The target is the C-CAP/cofactor C-like domain of TBCC domain-containing protein 1 from Xenopus laevis.

Target sequence: PHTHRMVVMSQISKQTLAKSSKTLVDARVKIHRCSDCYIYLLSPLRSVTVEKCQNCTIILGPVQTVLHIQMCYNVKIIAVCQRLSLLSTTNCTFHILTPTRPLFYCGNQGAVLAPFHIRYSMLEDHMAQTGL

Starting nanobody, numbered sequentially along the chain: QVQLQESGGGLVQPGGSLRLSCAASGFTLSDAVMSWVRQAPGEGREWVSGILDGINFIDYADSVKGRFTIARDNVKNTLYLLMDSLKSDDTAVYYCAKTDVDDGDDPNSSKESWGQGTQVTVSS

Co-folded model of the target and the binder:
Amino acid sequence: PHTHRMVVMSQISKQTLAKSSKTLVDARVKIHRCSDCYIYLLSPLRSVTVEKCQNCTIILGPVQTVLHIQMCYNVKIIAVCQRLSLLSTTNCTFHILTPTRPLFYCGNQGAVLAPFHIRYSMLEDHMAQTGL
Amino acid sequence: QVQLQESGGGLVQPGGSLRLSCAASGFTLSDAVMSWVRQAPGEGREWVSGILDGINFIDYADSVKGRFTIARDNVKNTLYLLMDSLKSDDTAVYYCAKTDVDDGDDPNSSKESWGQGTQVTVSS
């Protein structure tokens, strides 16, 4: 791809989604208004925003720039990222490997930071591609 | 051709245990996200547990945490759900589901393959 493609996942409920495609490589991803979902995006990504999601588990390949979570309830995120940014999250758990300090904006309650604990076969290659 | 066949259901008393099996053919378990999903009479489907073999990730619905265990046997290409401490609320048809990784260009859906289900009934 010649540009940083925007990929939007929106209003999905009670589903499992798994993507590892060429179109996700270096993409800007927005996951929006999803509920009770299990989402696996196993590609190196440019940036990710997770907004207004509830009761979801989200596993991402390395996020080159920012992983931003806002207005989420009971969401679990597993990722390697350059920067983690949180706004107005409630009872969310973040299994994150990051070289920077997480940014906590206002409104967060019950946030849990936990060790990054997964491996997939391409993880090290994807980390190299994103400089992480 | 992808095929999933569940077995191991049955009638059990509250507090009892069952082991469900899902024999898979036409693909290798590590190539997909595998899930157990159940459906009680008159209700929608409820996700129970999932495993992504390529990343060694396992998770459970809150309603079954501590009581159910998902496992796999790569030699037999078979997925298991070990159910302990069964309650009447666990009565349902249990399905094994495969969700494809690298599914198409639609970001809002993934291809799923389902077995025919196995009935679990918990009654005294």

None of these binders was made or assayed; all structures and binding effects are predictions.

The first step is P107→M in the binder's CDR3, where proline rests against target V7. Predicted affinity is essentially unchanged, so the starting design remains the incumbent, the best so far. Methionine also reaches target K19, T23 and L24, but binder N108 loses its hydrogen bond to the backbone of target S10, which may offset the extra packing.

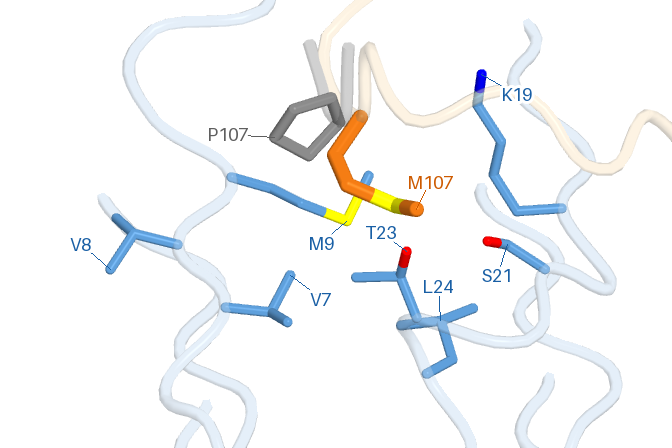
P107→M near target V7, K19, T23 and L24, with the old side chain gray, the new one orange and target residues blue. The close-ups each come from a single predicted structure, whose polar contacts are dashed; some don't hold up in repeat predictions, and the text doesn't count them.

Next, S110→T replaces a serine that lies against target L17 and hydrogen-bonds to the backbone of A18. The modelled interaction gets weaker. Threonine gives up both contacts and meets target Q15 instead, suggesting that its extra methyl group fits poorly beside this strand.

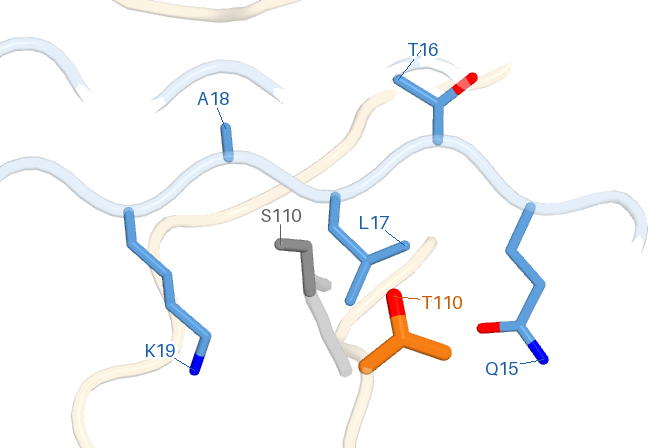
S110→T beside target Q15, L17 and A18.

D100→I and D103→E alter two CDR3 aspartates, the former grazing target A18 and the latter lacking a stable contact. Predicted affinity decreases. Isoleucine still only grazes A18, while glutamate reaches target S21. Binder I55 loses its packing against target Y40 and I59, a possible cost that cannot be assigned to either change.

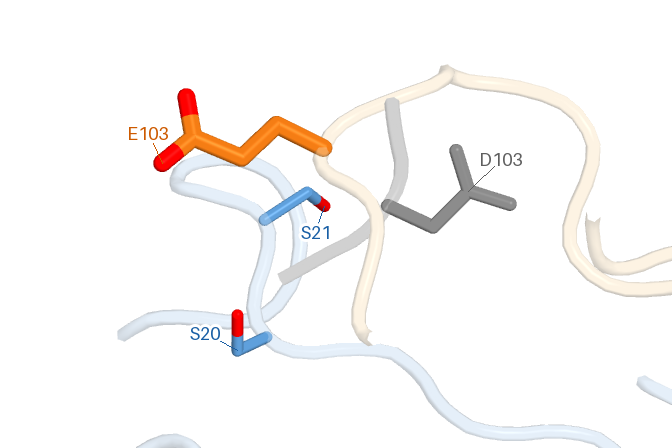
D103→E near target S20 and S21, with the old binder overlaid on the new pose.

The fourth step pairs V33→L, at a CDR1 valine touching target T16 and Y40, with D105→V, at an aspartate that brushes target T23. The pair is disfavored by the calculation. Leucine keeps only Y40, the new valine finds no lasting partner, and binder I55 again leaves target Y40 and I59. Added hydrophobicity seems of little use when existing packing is lost.

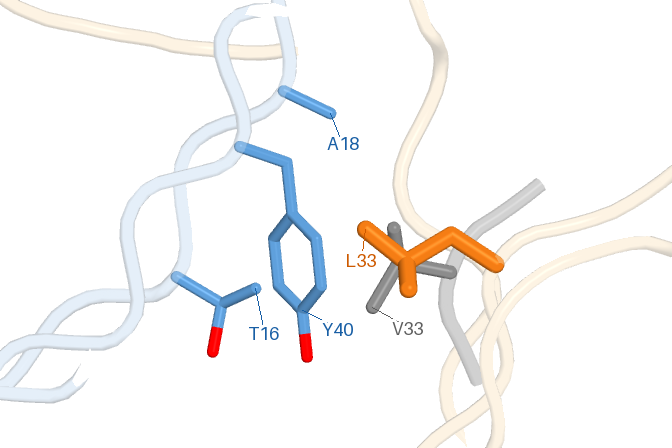
V33→L with target T16, A18 and Y40.

G54→L, T99→S and D102→N come together. The glycine skims target R119 to S121, the threonine sits against target T16, and the aspartate lightly touches target A18 to S21. This variant is predicted to bind far worse. It cannot be placed reliably on the target, so no contacts reveal which change is responsible.

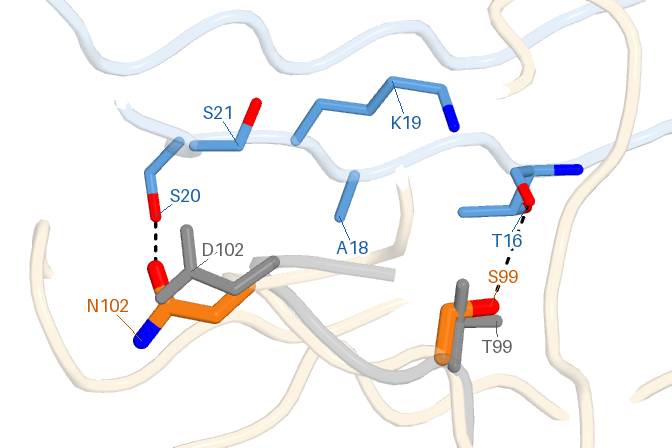
D102→N and T99→S with target T16 and A18 to S21.

The sixth step combines I55→F, G104→Q and E112→Q. In CDR2, I55 nestles among target Y40, I59, R119 and Y120, whereas G104 and E112 only graze target K19 and T16, respectively. Predicted affinity stays about level, and the incumbent stands. Phenylalanine holds no stable contact and both glutamines remain peripheral, but new hydrogen bonds from binder D53 to target S121 may compensate.

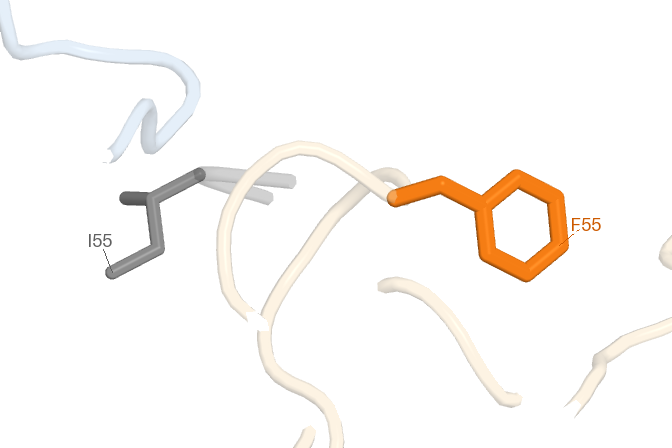
I55→F with the old binder overlaid on the new pose and no target residue near enough to draw.

E112→R alone reverses the charge of the glutamate that skirts target T16. The modelled interaction is about as strong as before, and the change is not kept. Arginine merely brushes target Q15 and T16, consistent with a position at the margin of the interface.

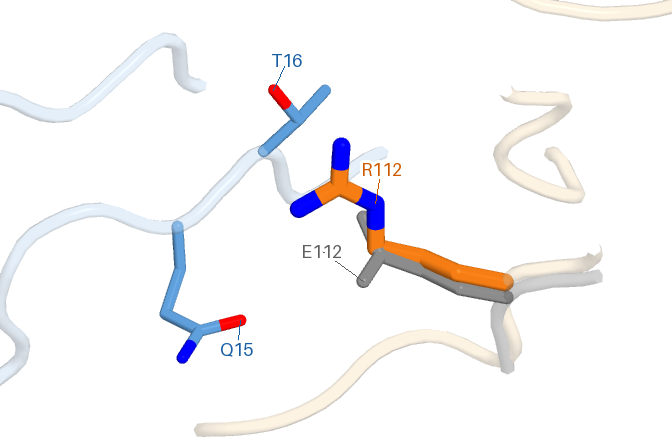
E112→R near target Q15 and T16.

D100→E, S109→A and S110→G follow. Binder D100 has little contact, but S109 makes a backbone hydrogen bond to target K19, and S110 engages target L17 and A18. Predicted affinity is much lower, and no dependable bound structure emerges. Losing S110 may contribute, as in the second step, though the three changes cannot be separated.

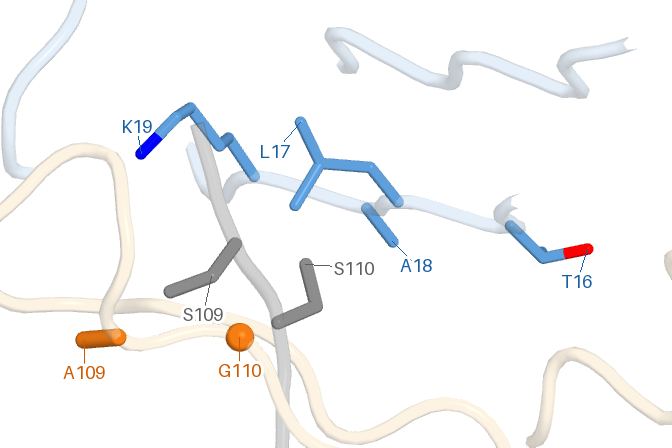
S110→G and S109→A along target T16 to K19.

In the ninth step, D59→L removes an aspartate that touches target Y38 and forms a salt bridge with K76, while V101→Q replaces a valine resting on target A18. The design is predicted to bind worse. Leucine contacts target Y38 and T57, and the glutamine's backbone hydrogen-bonds with target S20. These gains apparently fail to repay the loss of the salt bridge and of some packing by binder V33 and I55.

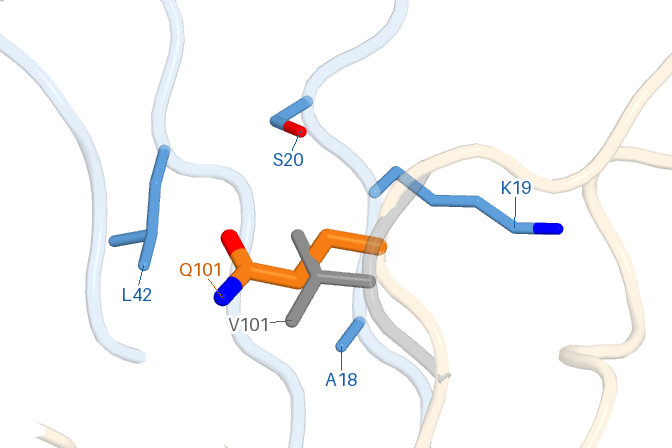
V101→Q with target A18, K19, S20 and L42.

L52→F, D106→W and S109→W introduce aromatic side chains. The leucine touches target Y40, while the aspartate and serine each hydrogen-bond through their backbones to target K19. Predicted affinity increases greatly, and this design becomes the incumbent.

Binder F52 spans target Y40 and L42. W106 covers target V7, V8, M9 and K19, with a backbone hydrogen bond to T23, and W109 lies against target M9, L17, A18, K19 and L41. Nearby, binder G104 gains backbone hydrogen bonds to target K19 and S21, while binder P107 and N108 lose earlier contacts. The large rings probably bury nonpolar strand surface, including the lysine's hydrocarbon stem, that small polar residues could not cover. No single change can be given the credit.

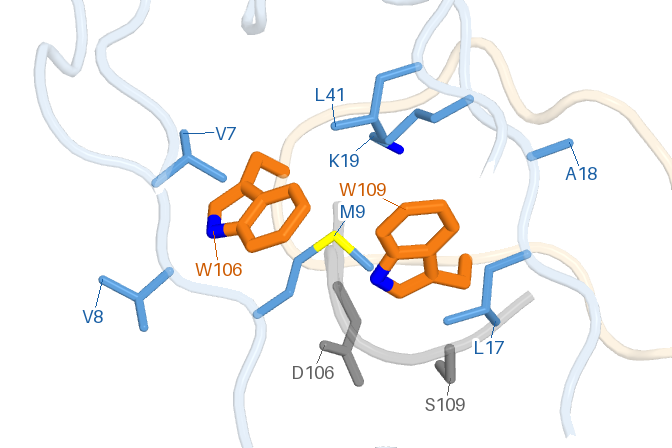
D106→W and S109→W with target V7 to M9, L17 to K19 and L41, the old binder overlaid on the new pose.

On this background come I55→F, D102→Q and D103→S. Binder I55 now contacts target Y40, I59 and Y120 and shares a backbone hydrogen bond with R119. Binder D102 pairs its backbone with those of target A18 and S20 and forms a salt bridge with K19, while D103 only skims target S20 and S21. The modelled interaction gets far weaker, with no trustworthy placement of the binder. Neutral glutamine cannot preserve the salt bridge, and phenylalanine may disturb the fit of CDR2.

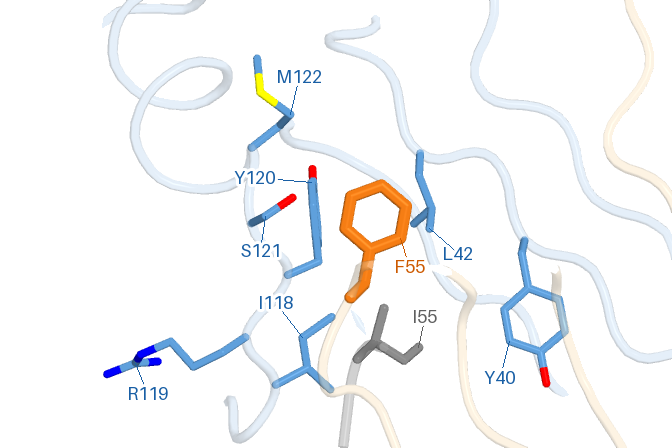
I55→F with target Y40, L42 and I118 to M122.

T99→V exchanges a hydroxyl for a methyl group on the residue lying against target T16. Predicted affinity is slightly higher, and the change is carried forward. Valine keeps the same contact, so the contacts do not explain the gain; a nonpolar group may simply be a little easier to bury here.

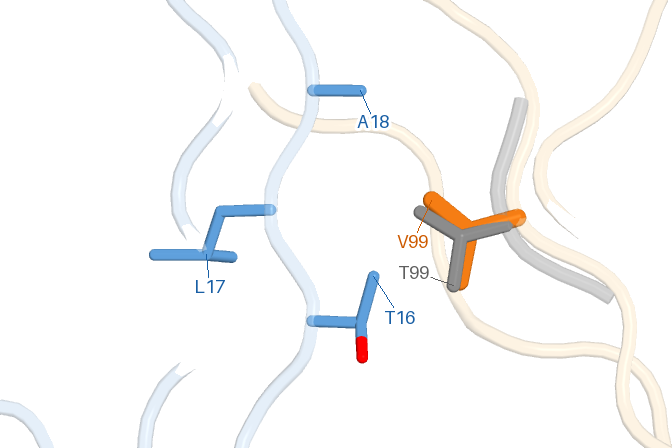
T99→V beside target T16, L17 and A18.

The next step couples I55→F, at the isoleucine still set among target Y40, I59, R119 and Y120, with the reversion V99→T beside target T16. The calculation strongly disfavors the pair and yields no reliable complex. Since the reversion only undoes a slight gain, phenylalanine is the likely cause. It was tolerated with other changes in the sixth step, so the design carrying the added aromatics may be less able to shift around it.

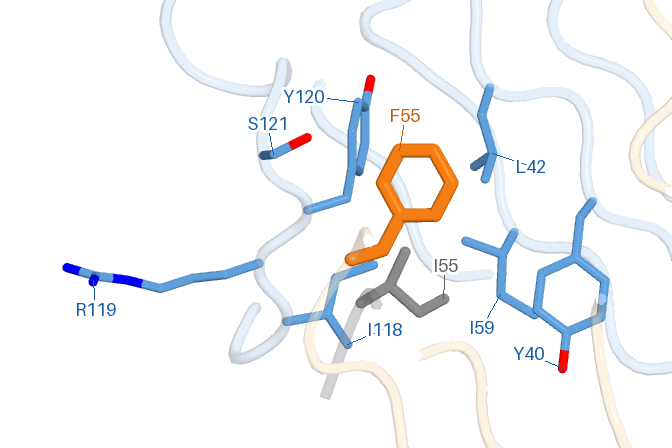
I55→F with target Y40, I59, R119 and Y120.

V99→T is then paired with E112→R; the valine rests on target T16, which the glutamate scarcely reaches. Predicted affinity decreases. Threonine retains T16 and arginine stays marginal. The tryptophans gain contacts with target R5 and I12, but binder V101 loses target S20. The reversion may account for part of the decline, and these mixed contacts offer no clear explanation.

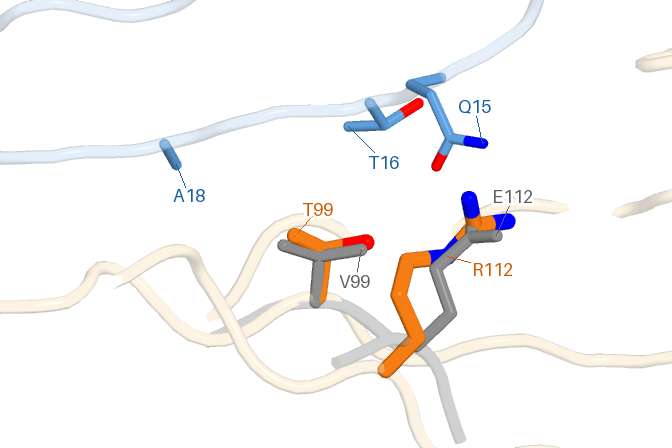
V99→T and E112→R near target Q15, T16 and A18.

G54→F and I55→Y enlarge neighboring CDR2 residues, the glycine bordering target R119 to S121 and the isoleucine bridging that loop to target Y40 and I59. The variant is predicted to bind much worse. Its position on the target is uncertain, but two adjacent rings could plausibly crowd a site that accommodates glycine and isoleucine.

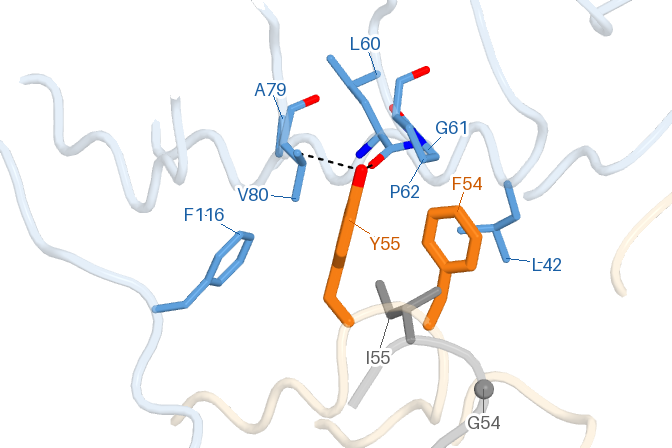
I55→Y and G54→F near target L42, L60 to P62 and F116, with the old binder overlaid on the new pose.

V99→T next accompanies D100→P, replacing the valine on target T16 and the aspartate that grazes target A18. Predicted affinity increases, making this the incumbent. Threonine still touches T16, and proline only grazes A18. Because threonine alone was slightly disfavored relative to valine, the gain points to proline. Its ring may hold CDR3 in a suitable shape, a restraint that neither isoleucine nor glutamate offered at this position.

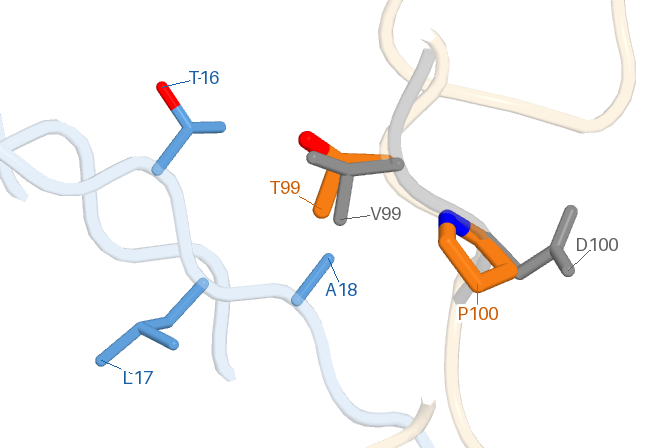
V99→T and D100→P beside target T16, L17 and A18.

The best design overall carries L52→F, D100→P, D106→W and S109→W, and is predicted, with a confidently modelled interface, to bind far better than the start: QVQLQESGGGLVQPGGSLRLSCAASGFTLSDAVMSWVRQAPGEGREWVSGIFDGINFIDYADSVKGRFTIARDNVKNTLYLLMDSLKSDDTAVYYCAKTPVDDGDWPNWSKESWGQGTQVTVSS

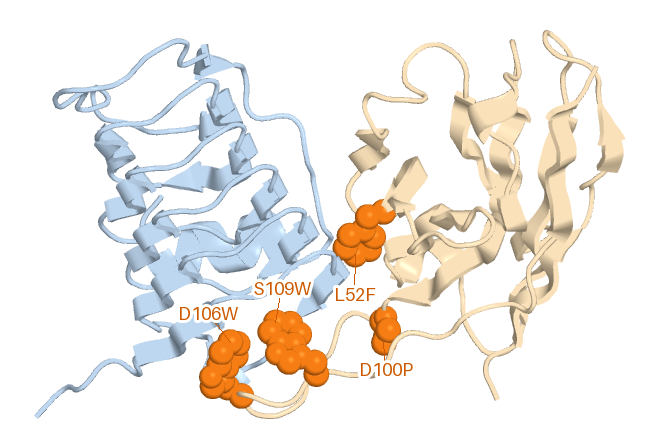
The final complex, with the target pale blue, the binder pale orange and side chains that differ from the start as orange spheres.

The predictions favor a binder that covers two largely nonpolar patches of this target. Around target Y38, Y40, L42 and I59, the interface rests on aromatic side chains at binder positions 47, 52 and 57 and branched aliphatic ones at 33 and 55, with binder D59 pairing with target K76. Over target V7, M9, L17 and K19, the favored design places tryptophans at 106 and 109, introduced together with F52. The rest of CDR3 appears to support them through proline at 100, a small branched residue at 99, aspartate at 102 opposite target K19, and backbone hydrogen bonds along target A18 to S21. The calculations argue against aromatic bulk at binder position 55 in this design and against threonine in place of S110. Less certainly, because those changes came in groups, they also discourage enlarging binder V33 or G54 and removing the charges at 59 and 102.